The target was a SpoU rRNA methylase family enzyme from Methanococcaceae: MFIALHNTFSSKQLEEFTKTVFGMGIDSVIFTRATGSAAQNGVPIAQKLAIKLNKNLMFLEDIDDAVEILNPERVILVADRGIASEKIDFKSIGKRDLIIFSGNSSGFSKKELEKGNGMHILENNIGAIGEVAIFLYKMNE

The starting binder was a nanobody: QVQLVESGGGLVQAGGSLRLSCAASGSTVGDYIMGWYRQAPGKQRELVAAINPEGRTYYADSVKGRFTLSRDNAKNTVYLQMNSLKPEDTAVYYCNVFDDNAYWGQGTQVTVSS

Predicted structure:
Amino acid sequence: MFIALHNTFSSKQLEEFTKTVFGMGIDSVIFTRATGSAAQNGVPIAQKLAIKLNKNLMFLEDIDDAVEILNPERVILVADRGIASEKIDFKSIGKRDLIIFSGNSSGFSKKELEKGNGMHILENNIGAIGEVAIFLYKMNE
Amino acid sequence: QVQLVESGGGLVQAGGSLRLSCAASGSTVGDYIMGWYRQAPGKQRELVAAINPEGRTYYADSVKGRFTLSRDNAKNTVYLQMNSLKPEDTAVYYCNVFDDNAYWGQGTQVTVSS
């Protein structure tokens, strides 16, 4: 499976997402549309960590670029229950699935949601860092 | 275990060409996303080019039109053809498998003199 964070402006969010995914045993993390402080300040910090740990980061312009190069079997967009009524089925997640978390509190746009399947993990929104941590914890059960 | 061995680096004058090779063992290059990254002194490691199992390629804007990534499945090898080299292309170049488990080569030095 492939793990991505989409549309983060925050250097701290980019860094902590990287730390969380690497700490949970996934060696490769994708960022799509990292901008502002995330791009200017967060990327250098995450790159130093990836090099130290011999792990990998991929920075792409948008979700479409990730889909093109990864050619995933499914694209799963982790969204709030109010937007995505389908709950994620952890047992159905395969090796060729792309799981995208939102780095923006506004979530995914309607056009973005059309690129894949919106699913929720929790009843309540706890943000991308908590969501990816819970997702990876449940995948390792 | 997957092992990646880069070769073909060296010293070249600006405007020159080099061809980097990445020979893989322990896996089939055609089954993975294969990438080339580079890191110059004091700079961050950056994705230069990638090729997926279907043969689609990605290039960083800084190298588009000058670099070409290709794959030879019979030799289990990926190549980075680097043309019109600039001093800014001076870096250690790393081959990589992009998967749940990342695999890296040890790198090959490319030095472009003005």

The site combined target strands bearing F2, S28, I30, N56 and M58 with neighbouring loops and helices. The nanobody's CDR3 lay against the strands and the loop residue D27, its CDR2 met the target around I69, and its framework contributed residues including Y37, L47 and W104. Numbering is sequential along each chain. All structures and effects were computed, and binding was never measured.

The first step was N101→K, in CDR3, where the asparagine only grazed target D27. The substitution was predicted to strengthen binding, and the variant became the current lead. The lysine hydrogen-bonded to the backbone of target G25, probably helped by its longer reach.

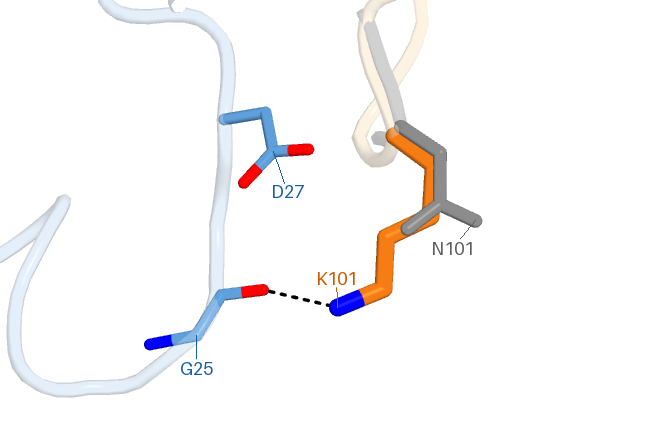
N101→K, with the old side chain in gray, the new one in orange, and target G25 and D27 in blue. These views use one predicted model apiece and draw its polar contacts as dashes; the text goes by what most predictions agree on, which may be fewer bonds.

F98→L replaced a CDR3 ring that rested against target F2, S28, I30, N56, M58 and L70. Predicted affinity was lower, and the current lead was retained. Of these partners leucine kept only M58, suggesting that it was too small to span this largely hydrophobic patch.

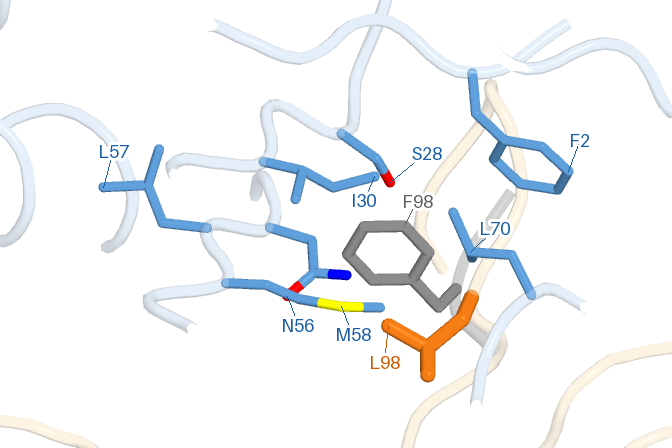
F98→L among target F2, I30, M58 and L70.

In E54→Q/F98→D, the same ring was exchanged along with a CDR2 glutamate that touched and hydrogen-bonded to target N71. The pair was predicted to be strongly deleterious and was dropped. Neither new residue could be placed reliably. Burying a carboxylate among nonpolar groups is a plausible cause, although the substitutions were not tried separately.

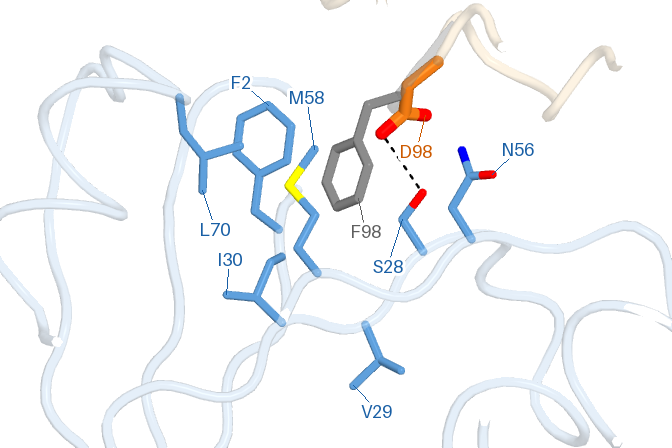
F98→D with target F2, I30, M58 and L70.

A50→L/F98→I combined another replacement of the ring with enlargement of a CDR2 alanine lying against target I69. The modelled interface deteriorated sharply, and neither substitution was kept. Binder L50 still met target I69, but I98 reached only target M58, which lost its contact with binder L47. Poor coverage of the patch probably contributed, while the share due to L50 remained unknown.

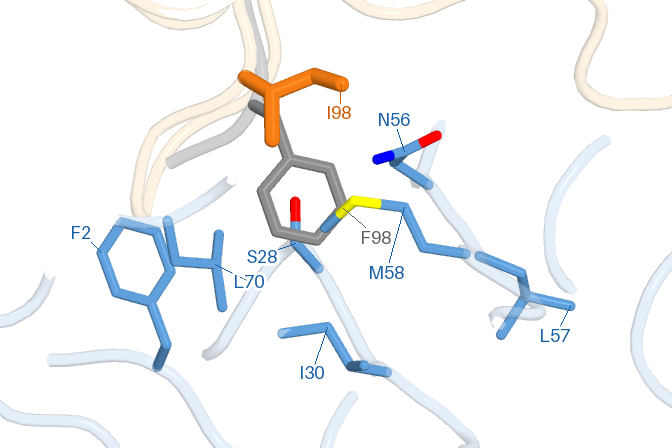
F98→I with target F2, I30, N56 and M58.

Y58→L changed a CDR2 tyrosine that leaned on target L60 and I69. Predicted affinity was higher, so leucine joined K101 in the current lead. It only brushed the same target residues, and the contacts therefore did not explain the gain.

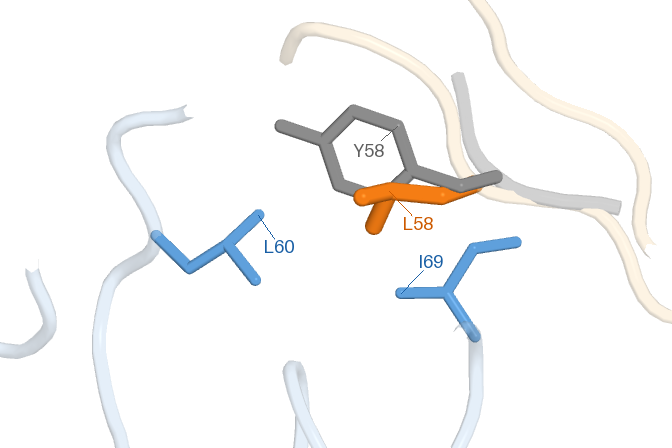
Y58→L beside target L60 and I69.

Next came I51→F, at a CDR2 position in marginal contact with target I69. It was expected to hurt and was set aside. The phenylalanine was no more engaged, and binder A50 lost its contact with target I69, although binder N96 gained a hydrogen bond to target N56. The bulkier ring may have displaced its neighbours.

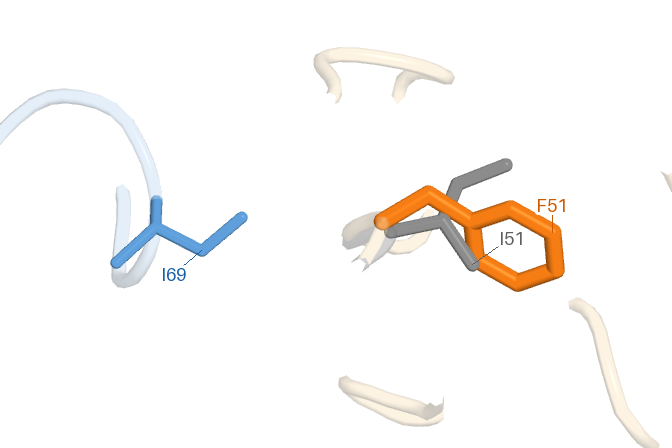
I51→F near target I69.

F98→P again removed the ring from the patch around target I30 and M58. This was predicted to weaken binding greatly, and phenylalanine stayed. Proline touched target M58 and made a backbone hydrogen bond to target S28, but the bonds from binder Y37 to target N56 and binder D99 to target S28 disappeared. Binder D100 also approached the like charge of target D27. A constrained backbone probably compounded the lost packing.

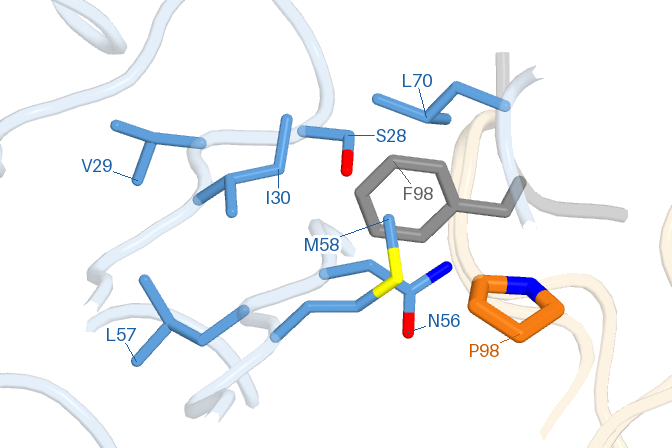
F98→P with target S28, I30, N56 and M58.

N52→M altered a CDR2 asparagine that lay on target I69 and hydrogen-bonded to the target backbone at E68 and I69. Predicted affinity was much lower, and the variant was discarded. Methionine preserved the packing but had no amide to supply those bonds. Despite new hydrogen bonds elsewhere, binder Y37 and L47 lost interactions with the target strands, suggesting that the asparagine helped to position the whole nanobody.

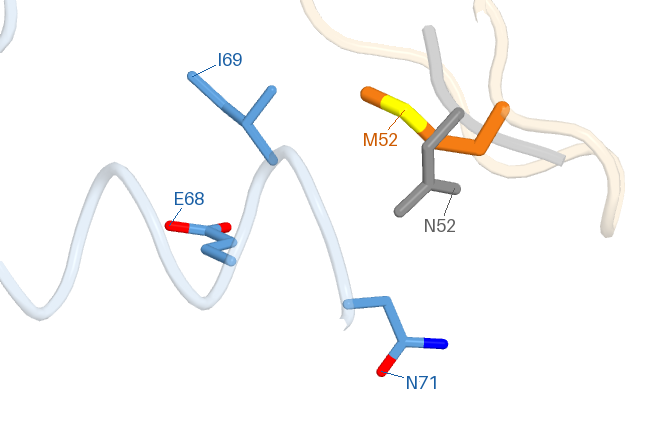
N52→M beside target E68, I69 and N71.

N96→L/D99→S involved two CDR3 residues, the first scarcely touching target N56 and the second bonded through its backbone to target S28. The step was predicted to be neutral, leaving the current lead unchanged. Leucine settled against target N56, and serine kept the backbone bond, which needs no particular side chain. Packing lost by binder L47, E54 and F98 may have offset any gain.

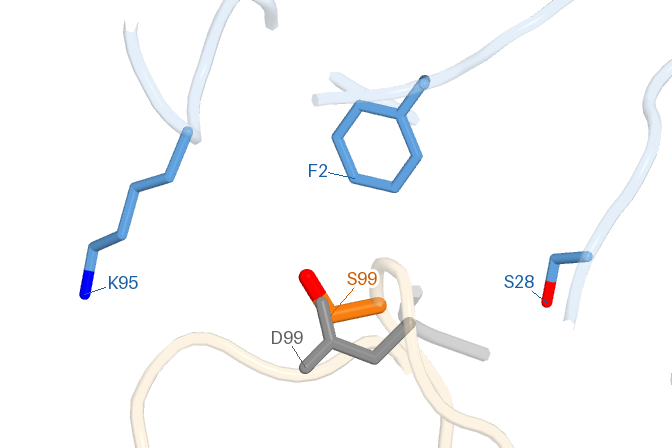
D99→S with target F2, S28 and K95.

G30→S/N96→S paired a CDR1 glycine that had no persistent target contact with the asparagine at the fringe of target N56. The modelled interface improved, and both serines entered the current lead. Binder S30 still had no steady partner, whereas S96 and the backbone of V97 hydrogen-bonded to target N56. Binder R56 replaced E54 in packing against target N71. The smaller polar residue at 96 may have let CDR3 sit more snugly, but neither serine was tested alone.

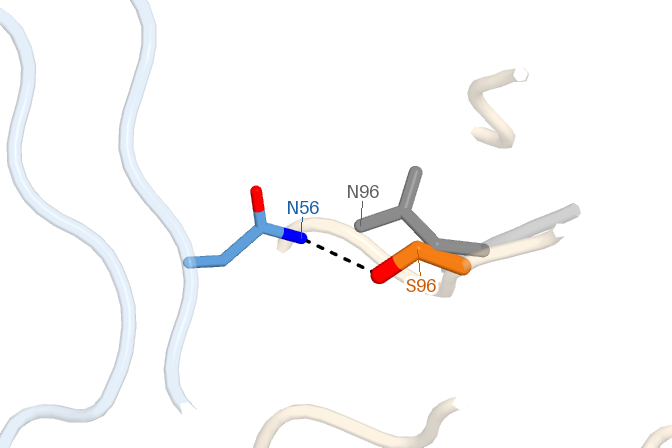
N96→S beside target N56.

R56→Y/L58→D changed a CDR2 arginine that touched and hydrogen-bonded to target N71, together with the leucine now resting on target I69. The combination was expected to hurt considerably and was not adopted. Tyrosine lay against target E68 instead, and aspartate, though still on I69, came close to target D65. Both the lost hydrogen bond and repulsion between carboxylates could have contributed.

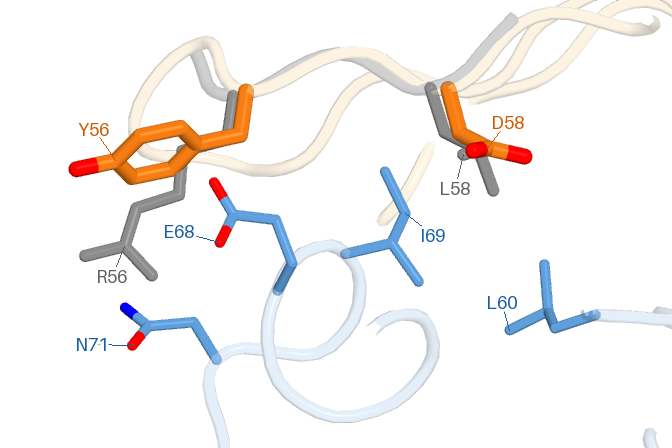
R56→Y/L58→D with target L60, E68, I69 and N71.

D99→E lengthened the residue whose backbone bonded to target S28. Predicted affinity was essentially unchanged, so aspartate remained. Glutamate kept that bond, reached target F2 and formed a salt bridge with target R96. However, binder E54 lost its own bridge to that arginine and binder F98 lost contact with target F2, so the interactions seemed merely to have changed hands.

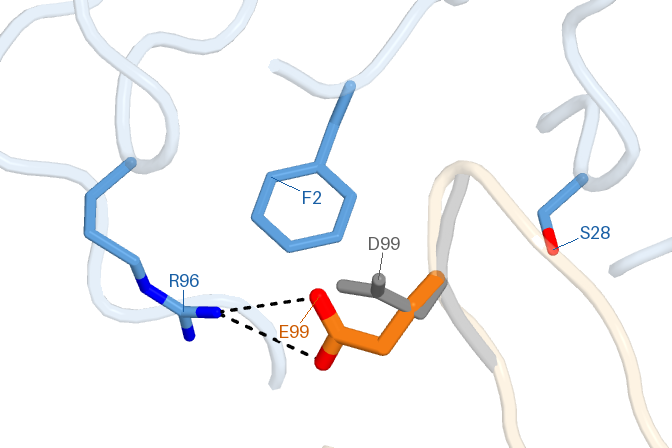
D99→E with target F2, S28 and R96.

D100→V replaced a CDR3 aspartate joined to target D27 by a hydrogen bond between their backbones. The modelled interface deteriorated markedly, and the current lead stood. Valine lacked the bond and only skimmed target D27 and S28. Its β-branched side chain may have disfavoured the loop conformation that brought the backbones together.

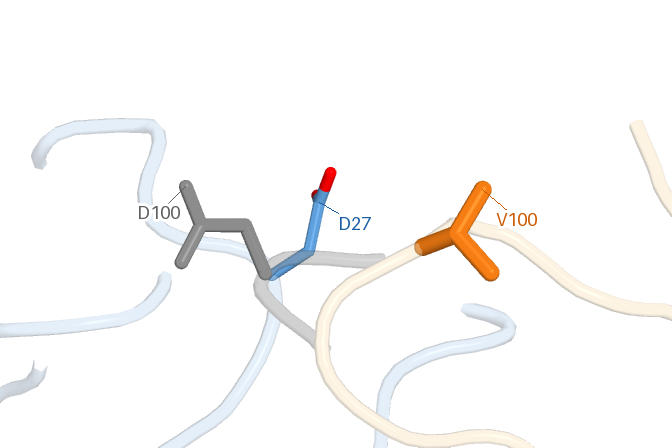
D100→V near target D27, with the old binder superimposed on the new pose.

F98→Y added a hydroxyl to the ring, which by then contacted target F2, S28, I30, N56, L57 and M58. It was predicted to be deleterious and was not kept. Tyrosine hydrogen-bonded to the backbone of target V29 but lost target F2 and L57, while binder R56 stopped packing against target N71. Accommodating the hydroxyl apparently cost more than the new bond returned.

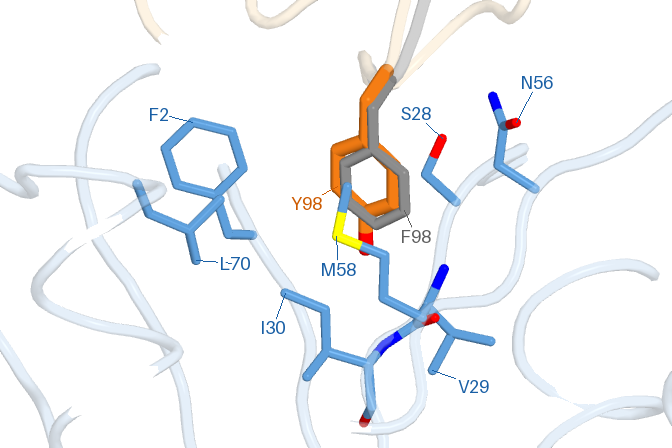
F98→Y with target F2, V29, I30 and M58.

F98→G removed the side chain from those same partners altogether. Predicted affinity was far lower, and the variant was rejected. No reliable placement emerged, consistent with the ring serving as an anchor, though glycine's flexibility may also have mattered.

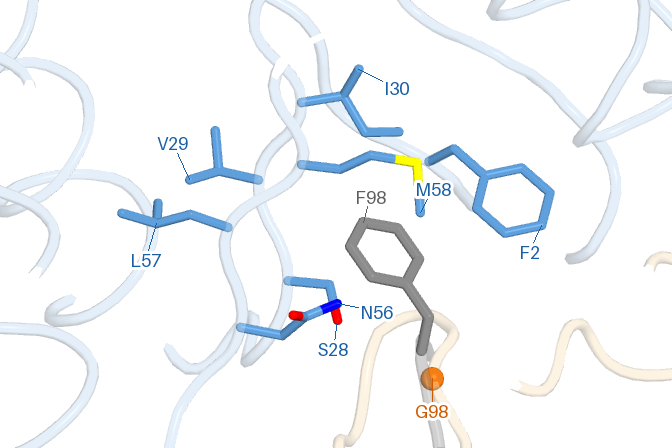
F98→G with target F2, I30, N56 and M58.

L58→R/A102→G exchanged the leucine on target I69 and a CDR3 alanine that both touched target D27 and bonded to it through the backbone. The step was predicted to weaken binding substantially and was not carried forward. Arginine lay against target L60, glycine kept only the backbone bond, and binder R56 lost its hold on target N71. Disturbance of CDR2, loosening of CDR3, or both could account for the result.

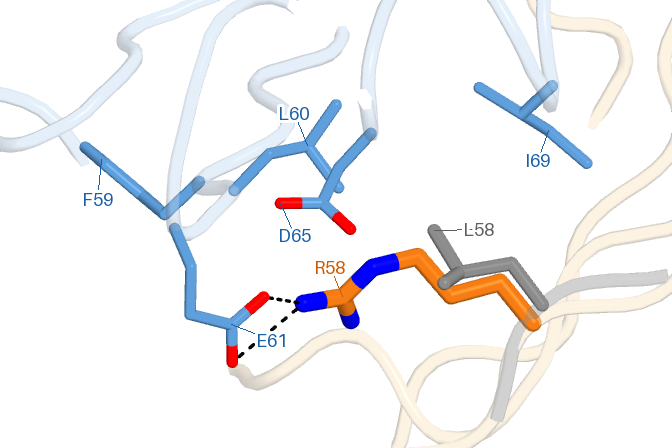
L58→R with target L60, E61, D65 and I69.

I33→Y/E54→W replaced a CDR1 isoleucine seated on target F2 and L70 and the glutamate salt-bridged to target R96. This pair was expected to hurt severely, and the current lead was retained. Tyrosine added contact with target I69 and a hydrogen bond to the backbone of target L70, while tryptophan lay across target N71 and R96. The salt bridge was gone, however, as were binder R56's interactions with target N71. The larger rings probably displaced polar contacts worth more than their own.

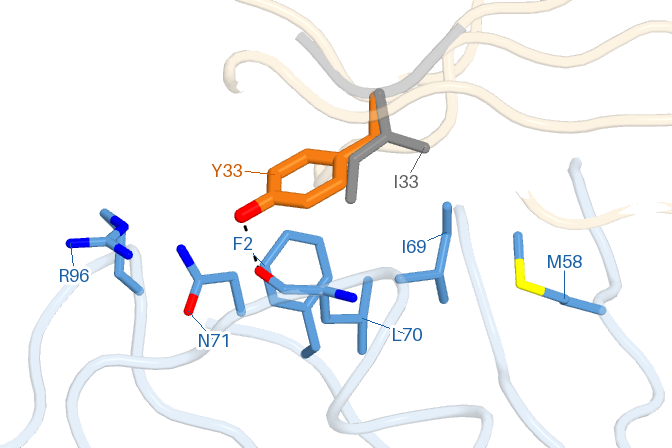
I33→Y with target F2, I69, L70 and N71.

The best design carried G30→S/Y58→L/N96→S/N101→K, and its predicted affinity was far higher than that of the starting nanobody, with a confidently modelled interface. Its sequence was: QVQLVESGGGLVQAGGSLRLSCAASGSTVSDYIMGWYRQAPGKQRELVAAINPEGRTLYADSVKGRFTLSRDNAKNTVYLQMNSLKPEDTAVYYCSVFDDKAYWGQGTQVTVSS

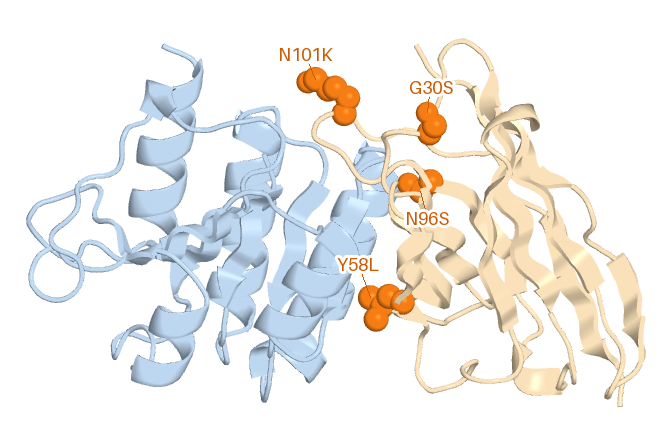
The final complex, with the target in pale blue, the binder in pale orange and the substituted side chains as orange spheres.

Above all, the predictions favoured phenylalanine at binder position 98, covering the patch formed by target F2, I30 and M58. Every variant lacking it fared worse, even with tyrosine. Around this anchor they favoured a CDR3 backbone able to hydrogen-bond to target D27, S28 and N56, with aspartate rather than valine at 100 and lysine at 101. Serine at 96 was favoured in company with serine at 30, and position 99 tolerated other polar residues. Binder I33 and framework Y37, L47 and W104 supplied further contacts.

In CDR2, the predictions favoured asparagine at 52 for bonding to the target backbone, isoleucine over phenylalanine at 51, and leucine over tyrosine at 58, with E54 and R56 available to meet target R96 and N71. Charge at 58, glycine at 102 and large aromatics at 33, 54 or 56 appeared best avoided, although that evidence came only from paired substitutions. New contacts generally brought no predicted benefit when they displaced existing ones.